User: The target is Immunity protein 8 from Bacillota: MVVPVLKATHTFFEPETEDDFCIAVVADIGVLNSDGADQFYFSVISPKAIIKELEDVKVLNGRGYLIVQKFNLDIVRKEINKILEDCIRPTWDEVAKAINRHLNWEYDNIQYETLEEAMARLNKDN

The starting binder is a nanobody: QVQLVETGGGLVQAGGSLRLSCATSGFNLDDHWVGWYRQAPGKERELVASIFGSRFTEYADSVKGRFTISRDNAKNTISLEMNSLKPDDTAVYYCNIIVSSLGREENWGQGTQVTVSS

Backbone model:
């Protein structure tokens, strides 16, 4: 069984307003006792920011968000660890897909070729 | 395949303006933070502006008040309006999904050169 571990969290900007923000966060998640990690990204968002976004869109899908009153990476890390507890699988790809139900895996759907195009590419390489 | 193509760079005098454009394909703009990065010779690539959703924008302190990022989902484009340009803004500008700026060279486009003369 492959056990995912949170190795680091990264932000690029600080919230300017204590209670009105939407901040990109990237989590480095890898295998317990191994080097390396894949990146999983998501938005940490306040209730006021949700209300403002809903003025512009009719629906805000909750996947890829962590909703908090104040920006605090300790709270974010604790929630990520709760998610990871339910993502233990036989292979890394299965672990990453399980995490991807909550957080955006950097390799999810990055390949936009059709199945037919993918099979043609593989046949040419053979 | 994710594709991001940068255009709109050029040579301008200090105090001038440019508008960069990023044509995107192969991913849904609604699901991703997208940013403009720049890399000056001998320096690391840095994120200068990012956008998510309809209104969530962030800017590096060095460009706040001078640069404006925007997006047009119907055209799958991200724009960077650059005003009051300074020689220190000289760099190759890239757009990309905000995932990792480290070691993911296959995910970067060719960029667009911006040169600001004094």
């Amino acid at each position: 069984m492959v056990v995912p571990v949170l190795k680091a969290t990264h932000t690029f900007f600080e919230p300017e307003t204590e209670d009105d923000f939407c901040i990109a966060v990237v989590a480095d998640i890898g295998v317990l006792n191994s080097d390396g990690a894949d990146q999983f990204y998501f938005s940490v968002i306040s209730p006021k920011a949700i209300i403002k976004e809903l003025e512009d869109v009719k629906v805000l899908n909750g996947r890829g968000y962590l909703i908090v009153q104040k920006f605090n990476l300790d709270i974010v890390r604790k929630e990520i660890n709760k998610i990871l507890e339910d993502c233990i699988r036989p292979t890394w790809d299965e672990v990453a897909k399980a995490i991807n139900r909550h957080l955006n895996w950097e390799y999810d759907n990055i390949q936009y070729e059709t199945l037919e195009e993918a099979m043609a590419r593989l046949n040419k390489d053979n | 395949q994710v594709q991001l193509v940068e255009t709109g760079g050029g040579l301008v005098q200090a105090g001038g303006s440019l508008r960069l454009s990023c044509a995107t394909s192969g991913f849904n703009l609604d699901d991703h933070w997208v940013g403009w990065y720049r890399q000056a010779p001998g320096k690391e690539r840095e994120l200068v502006a990012s956008i998510f959703g309809s209104r969530f924008t962030e800017y590096a302190d060095s460009v706040k008040g001078r640069f404006t990022i925007s997006r047009d989902n119907a055209k799958n484009t991200i724009s960077l309006e650059m005003n009051s340009l300074k020689p220190d803004d000289t760099a190759v500008y890239y757009c990309n999904i905000i995932v990792s700026s480290l070691g993911r060279e296959e995910n970067w486009g060719q960029g667009t050169q911006v040169t600001v003369s004094s």

Where do they meet?

Advisor: Numbering each chain sequentially, binder Trp33 in CDR1 rests on the target's strands. CDR2 reaches a helical stretch bearing target Glu53, Glu55 and Asp56, while CDR3 meets target Phe12, Gln39 and Tyr41. All structures here are predicted, and the outcomes are computed from them rather than measured.

User: Trial 1 alters the binder with p.Gly53Lys + p.Phe56Lys. Gly53 grazes target Glu53; Phe56 rests against target Cys22, Ile45, Ala49 and Glu53. True or false: this is predicted to outperform the start.

Advisor: False, it falls far behind, so the start remains the working design, the best so far. No reliable pose emerges. Lysine probably suits that largely nonpolar patch poorly, though either substitution could contribute.

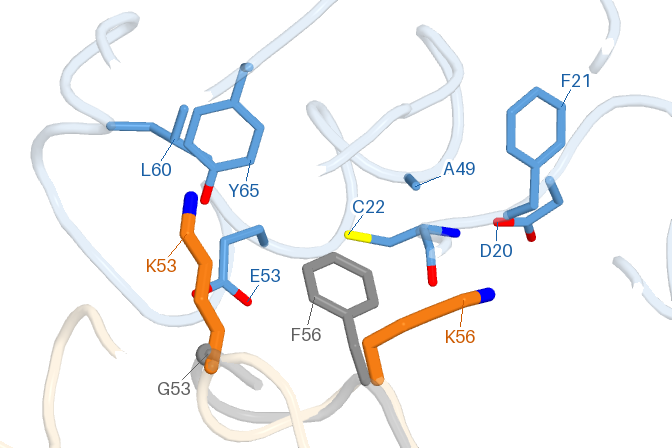
Binder p.Gly53Lys + p.Phe56Lys is overlaid on the earlier pose near target Cys22 and Glu53, with old side chains gray, new ones orange and target residues blue. The close-ups each come from a single predicted structure, whose polar contacts are dashed; the description keeps to bonds found in a majority of the models.

User: Trial 2 is p.His32Asn + p.Tyr59Glu. His32 packs against and hydrogen-bonds to target Tyr41; Tyr59 brushes target Phe13. Does predicted binding weaken or strengthen?

Advisor: It weakens. Both new residues only skim those partners, and binder Arg104 trades its hydrogen bond to target Tyr107 for one to target Glu106's backbone. Losing the histidine ring's packing may contribute.

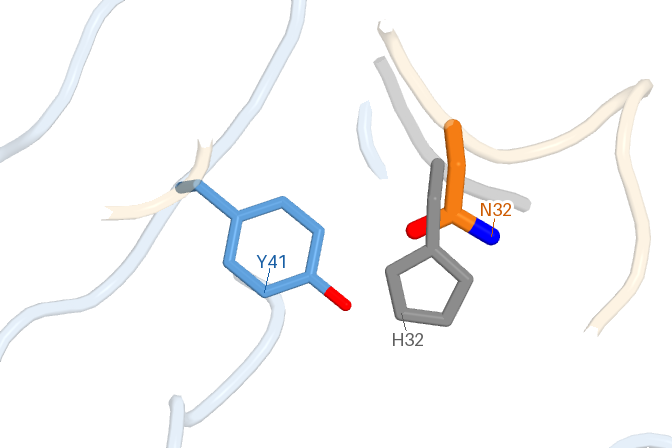
Binder p.His32Asn is shown beside target Tyr41.

User: Trial 3 is p.Phe56Thr + p.Ser100Gly. Phe56 covers the patch around target Ile45; Ser100 in CDR3 hydrogen-bonds to target Gln39. Is modelled binding worse or better?

Advisor: Worse. The pose shifts, Thr56 retains only target Cys22, and Gly100 loses the hydrogen bonds. Both smaller residues plausibly leave useful surface uncovered.

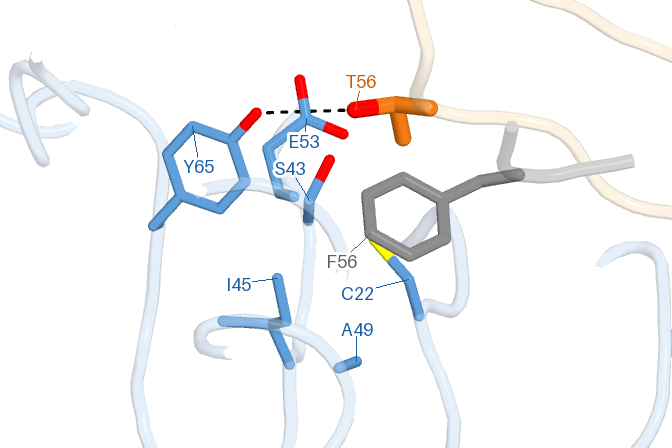
Binder p.Phe56Thr appears with target Cys22, Ile45 and Ala49.

User: Trial 4 is p.Trp33Tyr + p.Ser50Gly. Trp33 lies against target Cys22, Ile23 and Ala24 and hydrogen-bonds to target Ser43; Ser50 in CDR2 grazes target Phe13. Should we expect a downgrade?

Advisor: Yes, a large one, with no dependable pose. Tyrosine may not reproduce tryptophan's broad ring and hydrogen-bond geometry, while glycine may loosen the backbone.

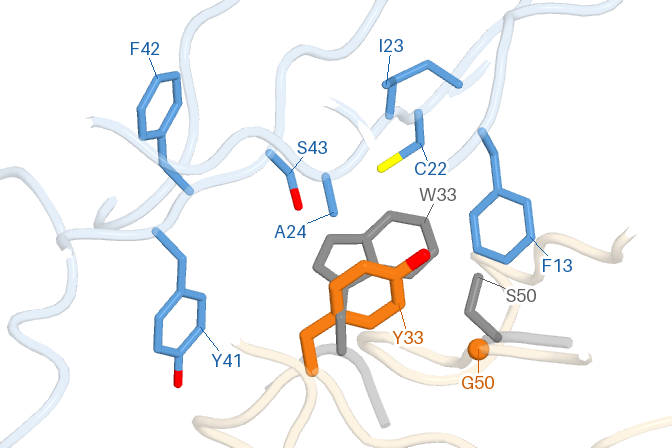
Binder p.Trp33Tyr + p.Ser50Gly appears with target Phe13, Ala24 and Ser43.

User: Trial 5 is p.Arg55Asn. This CDR2 arginine contacts target Lys52 and forms salt bridges with target Glu55 and Asp56. True or false: the variant is predicted to beat the working design.

Advisor: False, they roughly tie, and arginine stays. Asn55 hydrogen-bonds to target Glu53 and Asp56, which may offset the lost salt bridges.

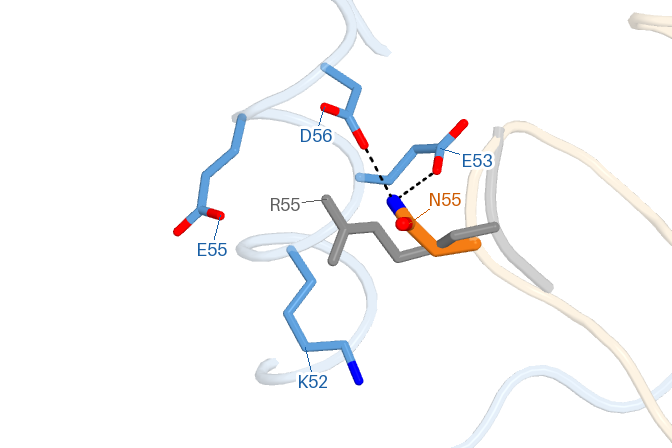
Binder p.Arg55Asn faces target Lys52, Glu53, Glu55 and Asp56.

User: Trial 6 is p.Phe52Met + p.Val99Ile. Phe52 in CDR2 leans on target Tyr65, and Val99 in CDR3 on target Tyr41 and Glu106. Does computed binding weaken or strengthen?

Advisor: It strengthens, and both enter the working design. Met52 only brushes target Ser43 and Tyr65, while Ile99 keeps valine's partners and adds target Gln39 and Phe40. Isoleucine's extra carbon may improve the fit, but neither substitution is tested alone.

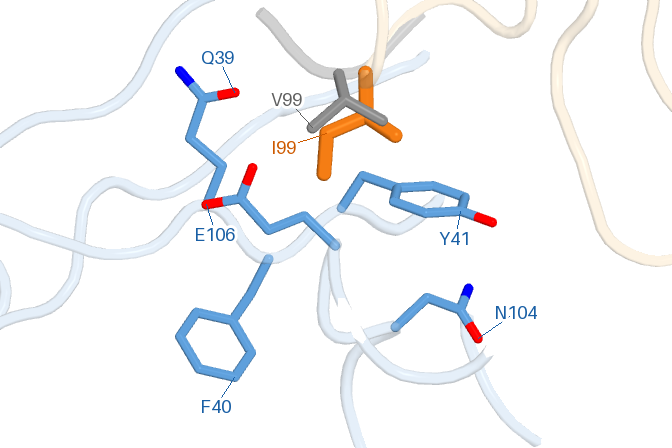
Binder p.Val99Ile sits among target Gln39, Phe40, Tyr41 and Glu106.

User: Trial 7 is p.Ser100Pro. In the new working design, Ser100 has no consistent target contact. Is predicted binding worse or better?

Advisor: Neither; it is about unchanged, so serine stays. Pro100 meets target Val26 and Gln39, but these added contacts bring no evident benefit.

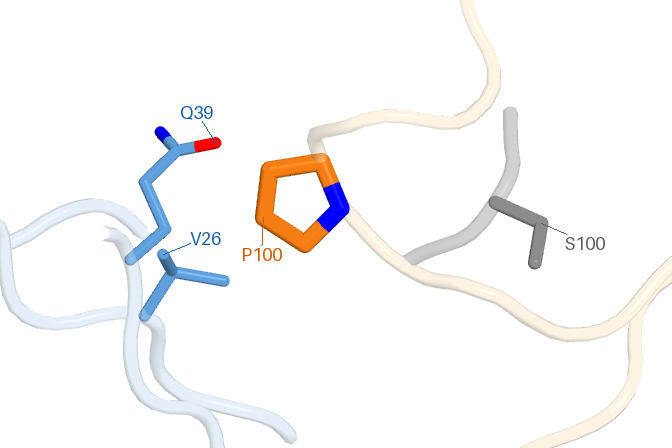
Binder p.Ser100Pro appears near target Val26 and Gln39, with the old binder overlaid on the new pose.

User: Trial 8 is p.Arg55Tyr + p.Leu102His. Arg55 touches target Lys52 and pairs with target Asp56; Leu102 in CDR3 covers target Phe12, Val26 and Gln39. Is this a predicted downgrade?

Advisor: Yes. Tyr55 lies against target Lys52 and Glu53 without a salt bridge, and His102 merely grazes target Gln39. Lost charge pairing, lost nonpolar packing or both could be responsible.

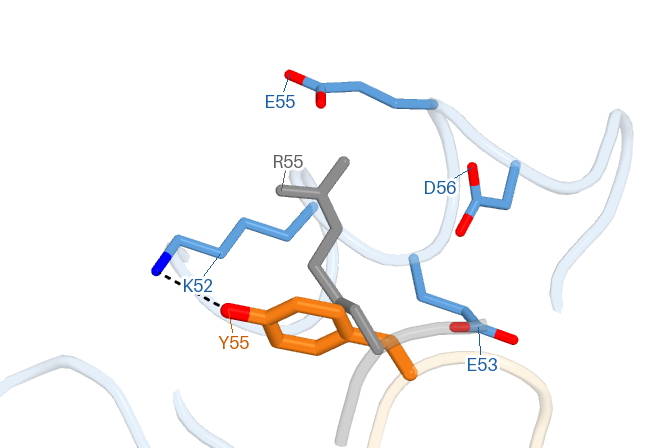
Binder p.Arg55Tyr is drawn with target Lys52, Glu53 and Asp56.

User: Trial 9 is p.Asp31Glu. Asp31 in CDR1 skims target Tyr41 and Asn104. True or false: this is expected to outperform the working design.

Advisor: False, they are about level, and aspartate stays. Glu31 makes the same faint contacts, so lengthening this peripheral acid seems to matter little.

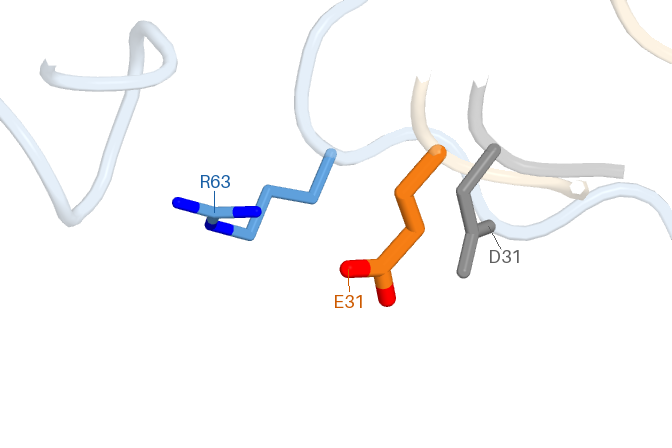
Binder p.Asp31Glu is shown near target Arg63.

User: Trial 10 is p.Trp33Asp + p.Tyr59Leu. Trp33 still spans target Cys22 through Ala24 and bonds to target Ser43; Tyr59 hardly reaches target Phe13. Does modelled binding weaken or strengthen?

Advisor: It weakens sharply, leaving no trustworthy pose. A small acid is probably a poor substitute for a broad aromatic ring, although Leu59 may share the blame.

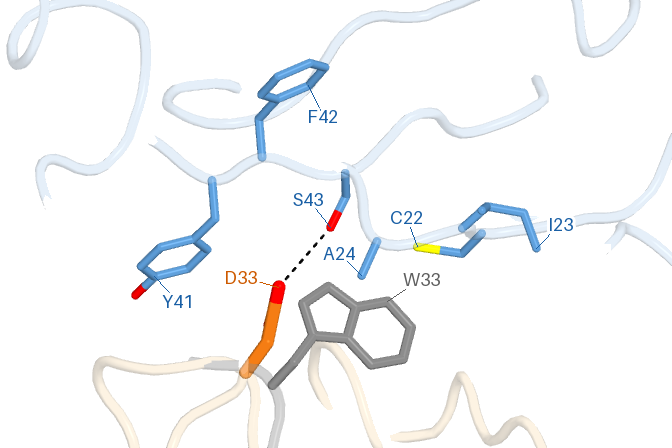
Binder p.Trp33Asp appears against target Cys22, Ile23, Ala24 and Ser43.

User: Trial 11 is p.Gly53Arg. Gly53 makes only glancing contact with target Glu53. Is predicted binding worse or better?

Advisor: Better, and Arg53 joins the working design. It forms a salt bridge with target Glu53 and packs against that residue and target Leu60. The pose shifts, and binder Arg55 also pairs with this glutamate as binder Ser54 loses its hydrogen bonds to it. The added charge pairing and packing apparently outweigh that loss.

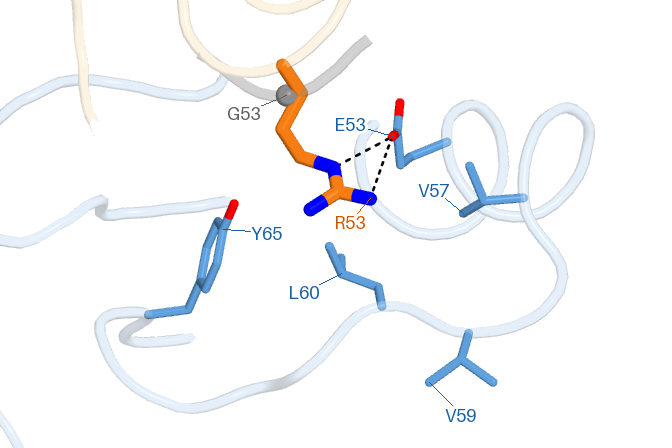
Binder p.Gly53Arg is drawn with target Glu53, Leu60 and Tyr65.

User: Trial 12 is p.Arg53Lys, replacing the arginine that engages target Glu53 and Leu60. Should we expect a downgrade?

Advisor: Yes, a large one. Lys53 only brushes target Glu53 and Tyr65, and binder Arg55 also loses its bridge to that glutamate. Positive charge alone seems insufficient; arginine's longer reach and flat, multiply hydrogen-bonding tip probably matter.

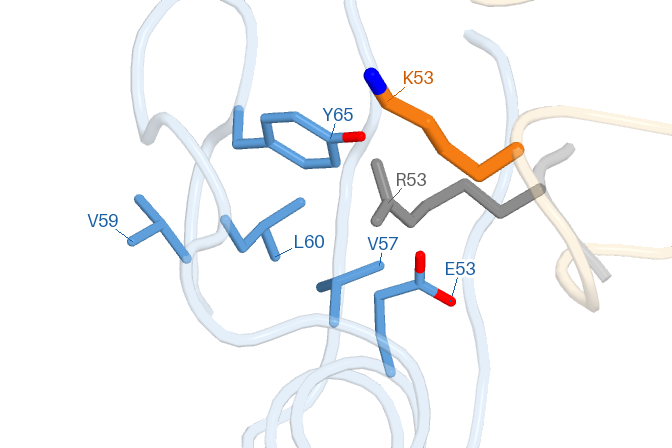
Binder p.Arg53Lys is shown with target Glu53, Leu60 and Tyr65.

User: Trial 13 is p.Glu58Asn + p.Ile98Leu. Glu58 in CDR2 touches target Phe13 and Ile23 and hydrogen-bonds to target Ala24's backbone; Ile98 in CDR3 meets target Phe12. True or false: this is predicted to outperform the working design.

Advisor: True, by a wide margin, and both are kept. Asn58 retains only target Phe13, and Leu98 still meets target Phe12. Binder Ser50 and Met52 settle against target Phe13 and Tyr65, respectively. Removing an acid that initially lay near target Glu16 might help, but the contacts do not explain so large a gain.

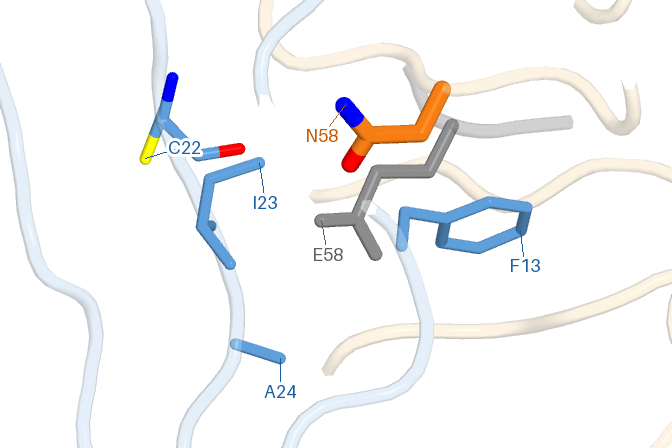
Binder p.Glu58Asn appears beside target Phe13, Ile23 and Ala24.

User: Trial 14 is p.Trp33Met + p.Tyr59Ile. Trp33 contacts target Cys22, Ala24 and Ser43; Tyr59 skims target Phe13 and Glu16. Does computed binding weaken or strengthen?

Advisor: It weakens greatly. In a shifted pose, Met33 touches target Ala24 and Tyr41 through Ser43, Ile59 grazes target Phe13, and binder Arg53 loses its salt bridge. Methionine lacks tryptophan's rigid ring and hydrogen-bond donor, which may help position the binder.

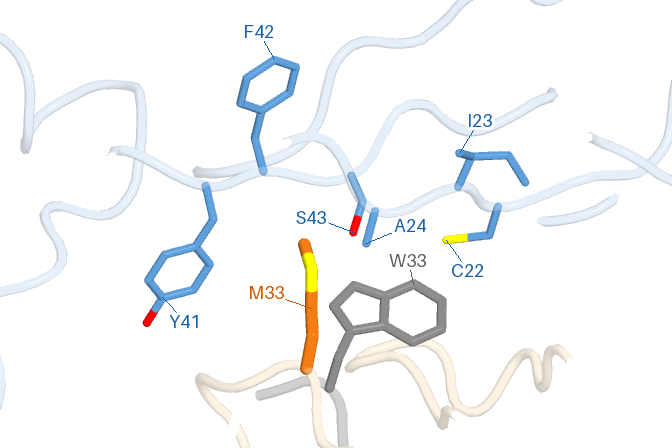
Binder p.Trp33Met lies among target Ala24, Tyr41, Phe42 and Ser43.

User: Trial 15 is p.Arg55Phe + p.Asn58Gln. Arg55 hydrogen-bonds to target Lys52's backbone and pairs with target Glu55 and Asp56; Asn58 touches target Phe13. Is modelled binding worse or better?

Advisor: Far worse. The pose moves, Phe55 merely rests on target Asp56, and Gln58 keeps target Phe13. Phenylalanine cannot replace the polar bonds, a likely cost, though the longer glutamine may also disturb the fit.

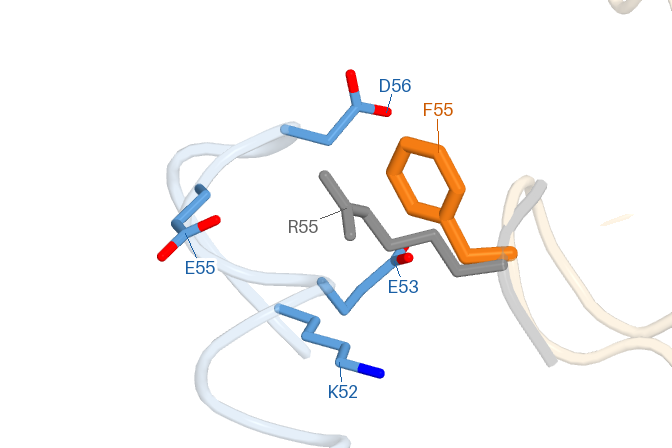
Binder p.Arg55Phe faces target Lys52, Glu55 and Asp56.

User: Trial 16 is p.Phe56Arg + p.Leu102Phe. Phe56 nestles among target Cys22, Ile45, Ala49, Glu53 and Tyr65; Leu102 now lacks a stable partner. Is this a predicted downgrade?

Advisor: Yes, a severe one. Arg56 bridges to target Asp20 but retains only target Cys22 from that patch. Phe102 reaches target His10, Phe12, Val26 and Gln39, while the pose shifts and binder Arg53 loses its salt bridge. The new contacts apparently cannot repay the disruption around CDR2.

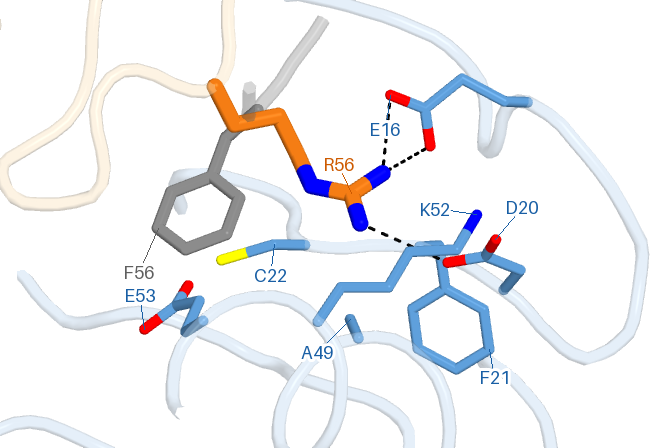
Binder p.Phe56Arg appears with target Asp20, Cys22 and Ala49.

User: Trial 17 is p.Ser50Tyr. Ser50 sits against target Phe13. True or false: this is expected to beat the working design.

Advisor: False, it underperforms. Tyr50 contacts target Phe12, Phe13 and Ala24, hydrogen-bonding to the alanine's backbone. However, binder Trp33 loses target Cys22 and its bond to target Ser43, suggesting that the added bulk displaces the tryptophan.

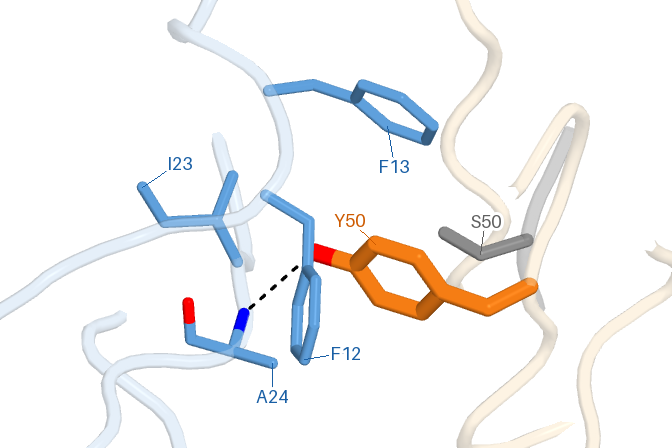
Binder p.Ser50Tyr is drawn beside target Phe12, Phe13 and Ala24.

User: Trial 18 is p.Met52Asn + p.Arg55Ser. Met52 leans on target Tyr65; Arg55 engages target Lys52, Glu55 and Asp56. Does predicted binding weaken or strengthen?

Advisor: It weakens. Asn52 hydrogen-bonds to target Tyr65, but Ser55 finds no lasting partner, and binder Arg53 loses its salt bridge in a shifted pose. Serine may be too short to reach the acids, though its effect is not isolated.

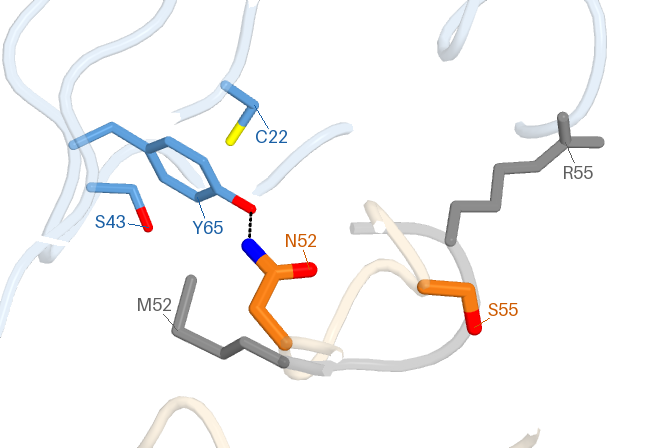
Binder p.Met52Asn + p.Arg55Ser appears with target Cys22, Ser43 and Tyr65, the old binder overlaid on the new pose.

User: Which design is best overall?

Advisor: The working design from trial 13, carrying p.Phe52Met + p.Gly53Arg + p.Glu58Asn + p.Ile98Leu + p.Val99Ile. Its interface is confidently modelled, and it is predicted to bind far better than the start.

Its sequence is: QVQLVETGGGLVQAGGSLRLSCATSGFNLDDHWVGWYRQAPGKERELVASIMRSRFTNYADSVKGRFTISRDNAKNTISLEMNSLKPDDTAVYYCNILISSLGREENWGQGTQVTVSS

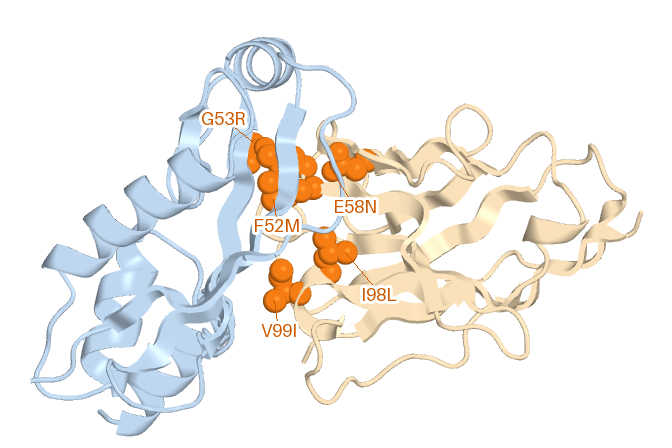
The whole final complex shows the target pale blue, the binder pale orange and side chains differing from the start as orange spheres.

User: What does this target want from a binder?

Advisor: The predictions favor two aromatic anchors: binder Trp33, covering target Cys22 and Ala24 and hydrogen-bonding to target Ser43, and binder Phe56, on the patch around target Ile45. Every variant replacing either fares worse, although each carries a second substitution.

Facing the target's acidic helical stretch, they favor arginine at binder position 53, where lysine is no substitute. Binder position 55 seems to need a polar side chain that reaches the acids: arginine, or asparagine in the starting context.

Around target Phe12, Phe13, Val26 and Tyr41, the favored design supplies aliphatic Leu47, Leu98 and Ile99, small Ser50 and neutral Asn58. Binder Met52 rests on target Tyr65, and framework Lys64 pairs with target Glu16. The gains from binder Met52 with Ile99, and Asn58 with Leu98, are established only as predicted pairs.

The predictions discourage shrinking or charging the aromatic anchors, and placing aromatic rings at binder positions 50 or 55. Extra contacts appear to be a poor trade when they pull binder Trp33 or Arg53 away from their partners.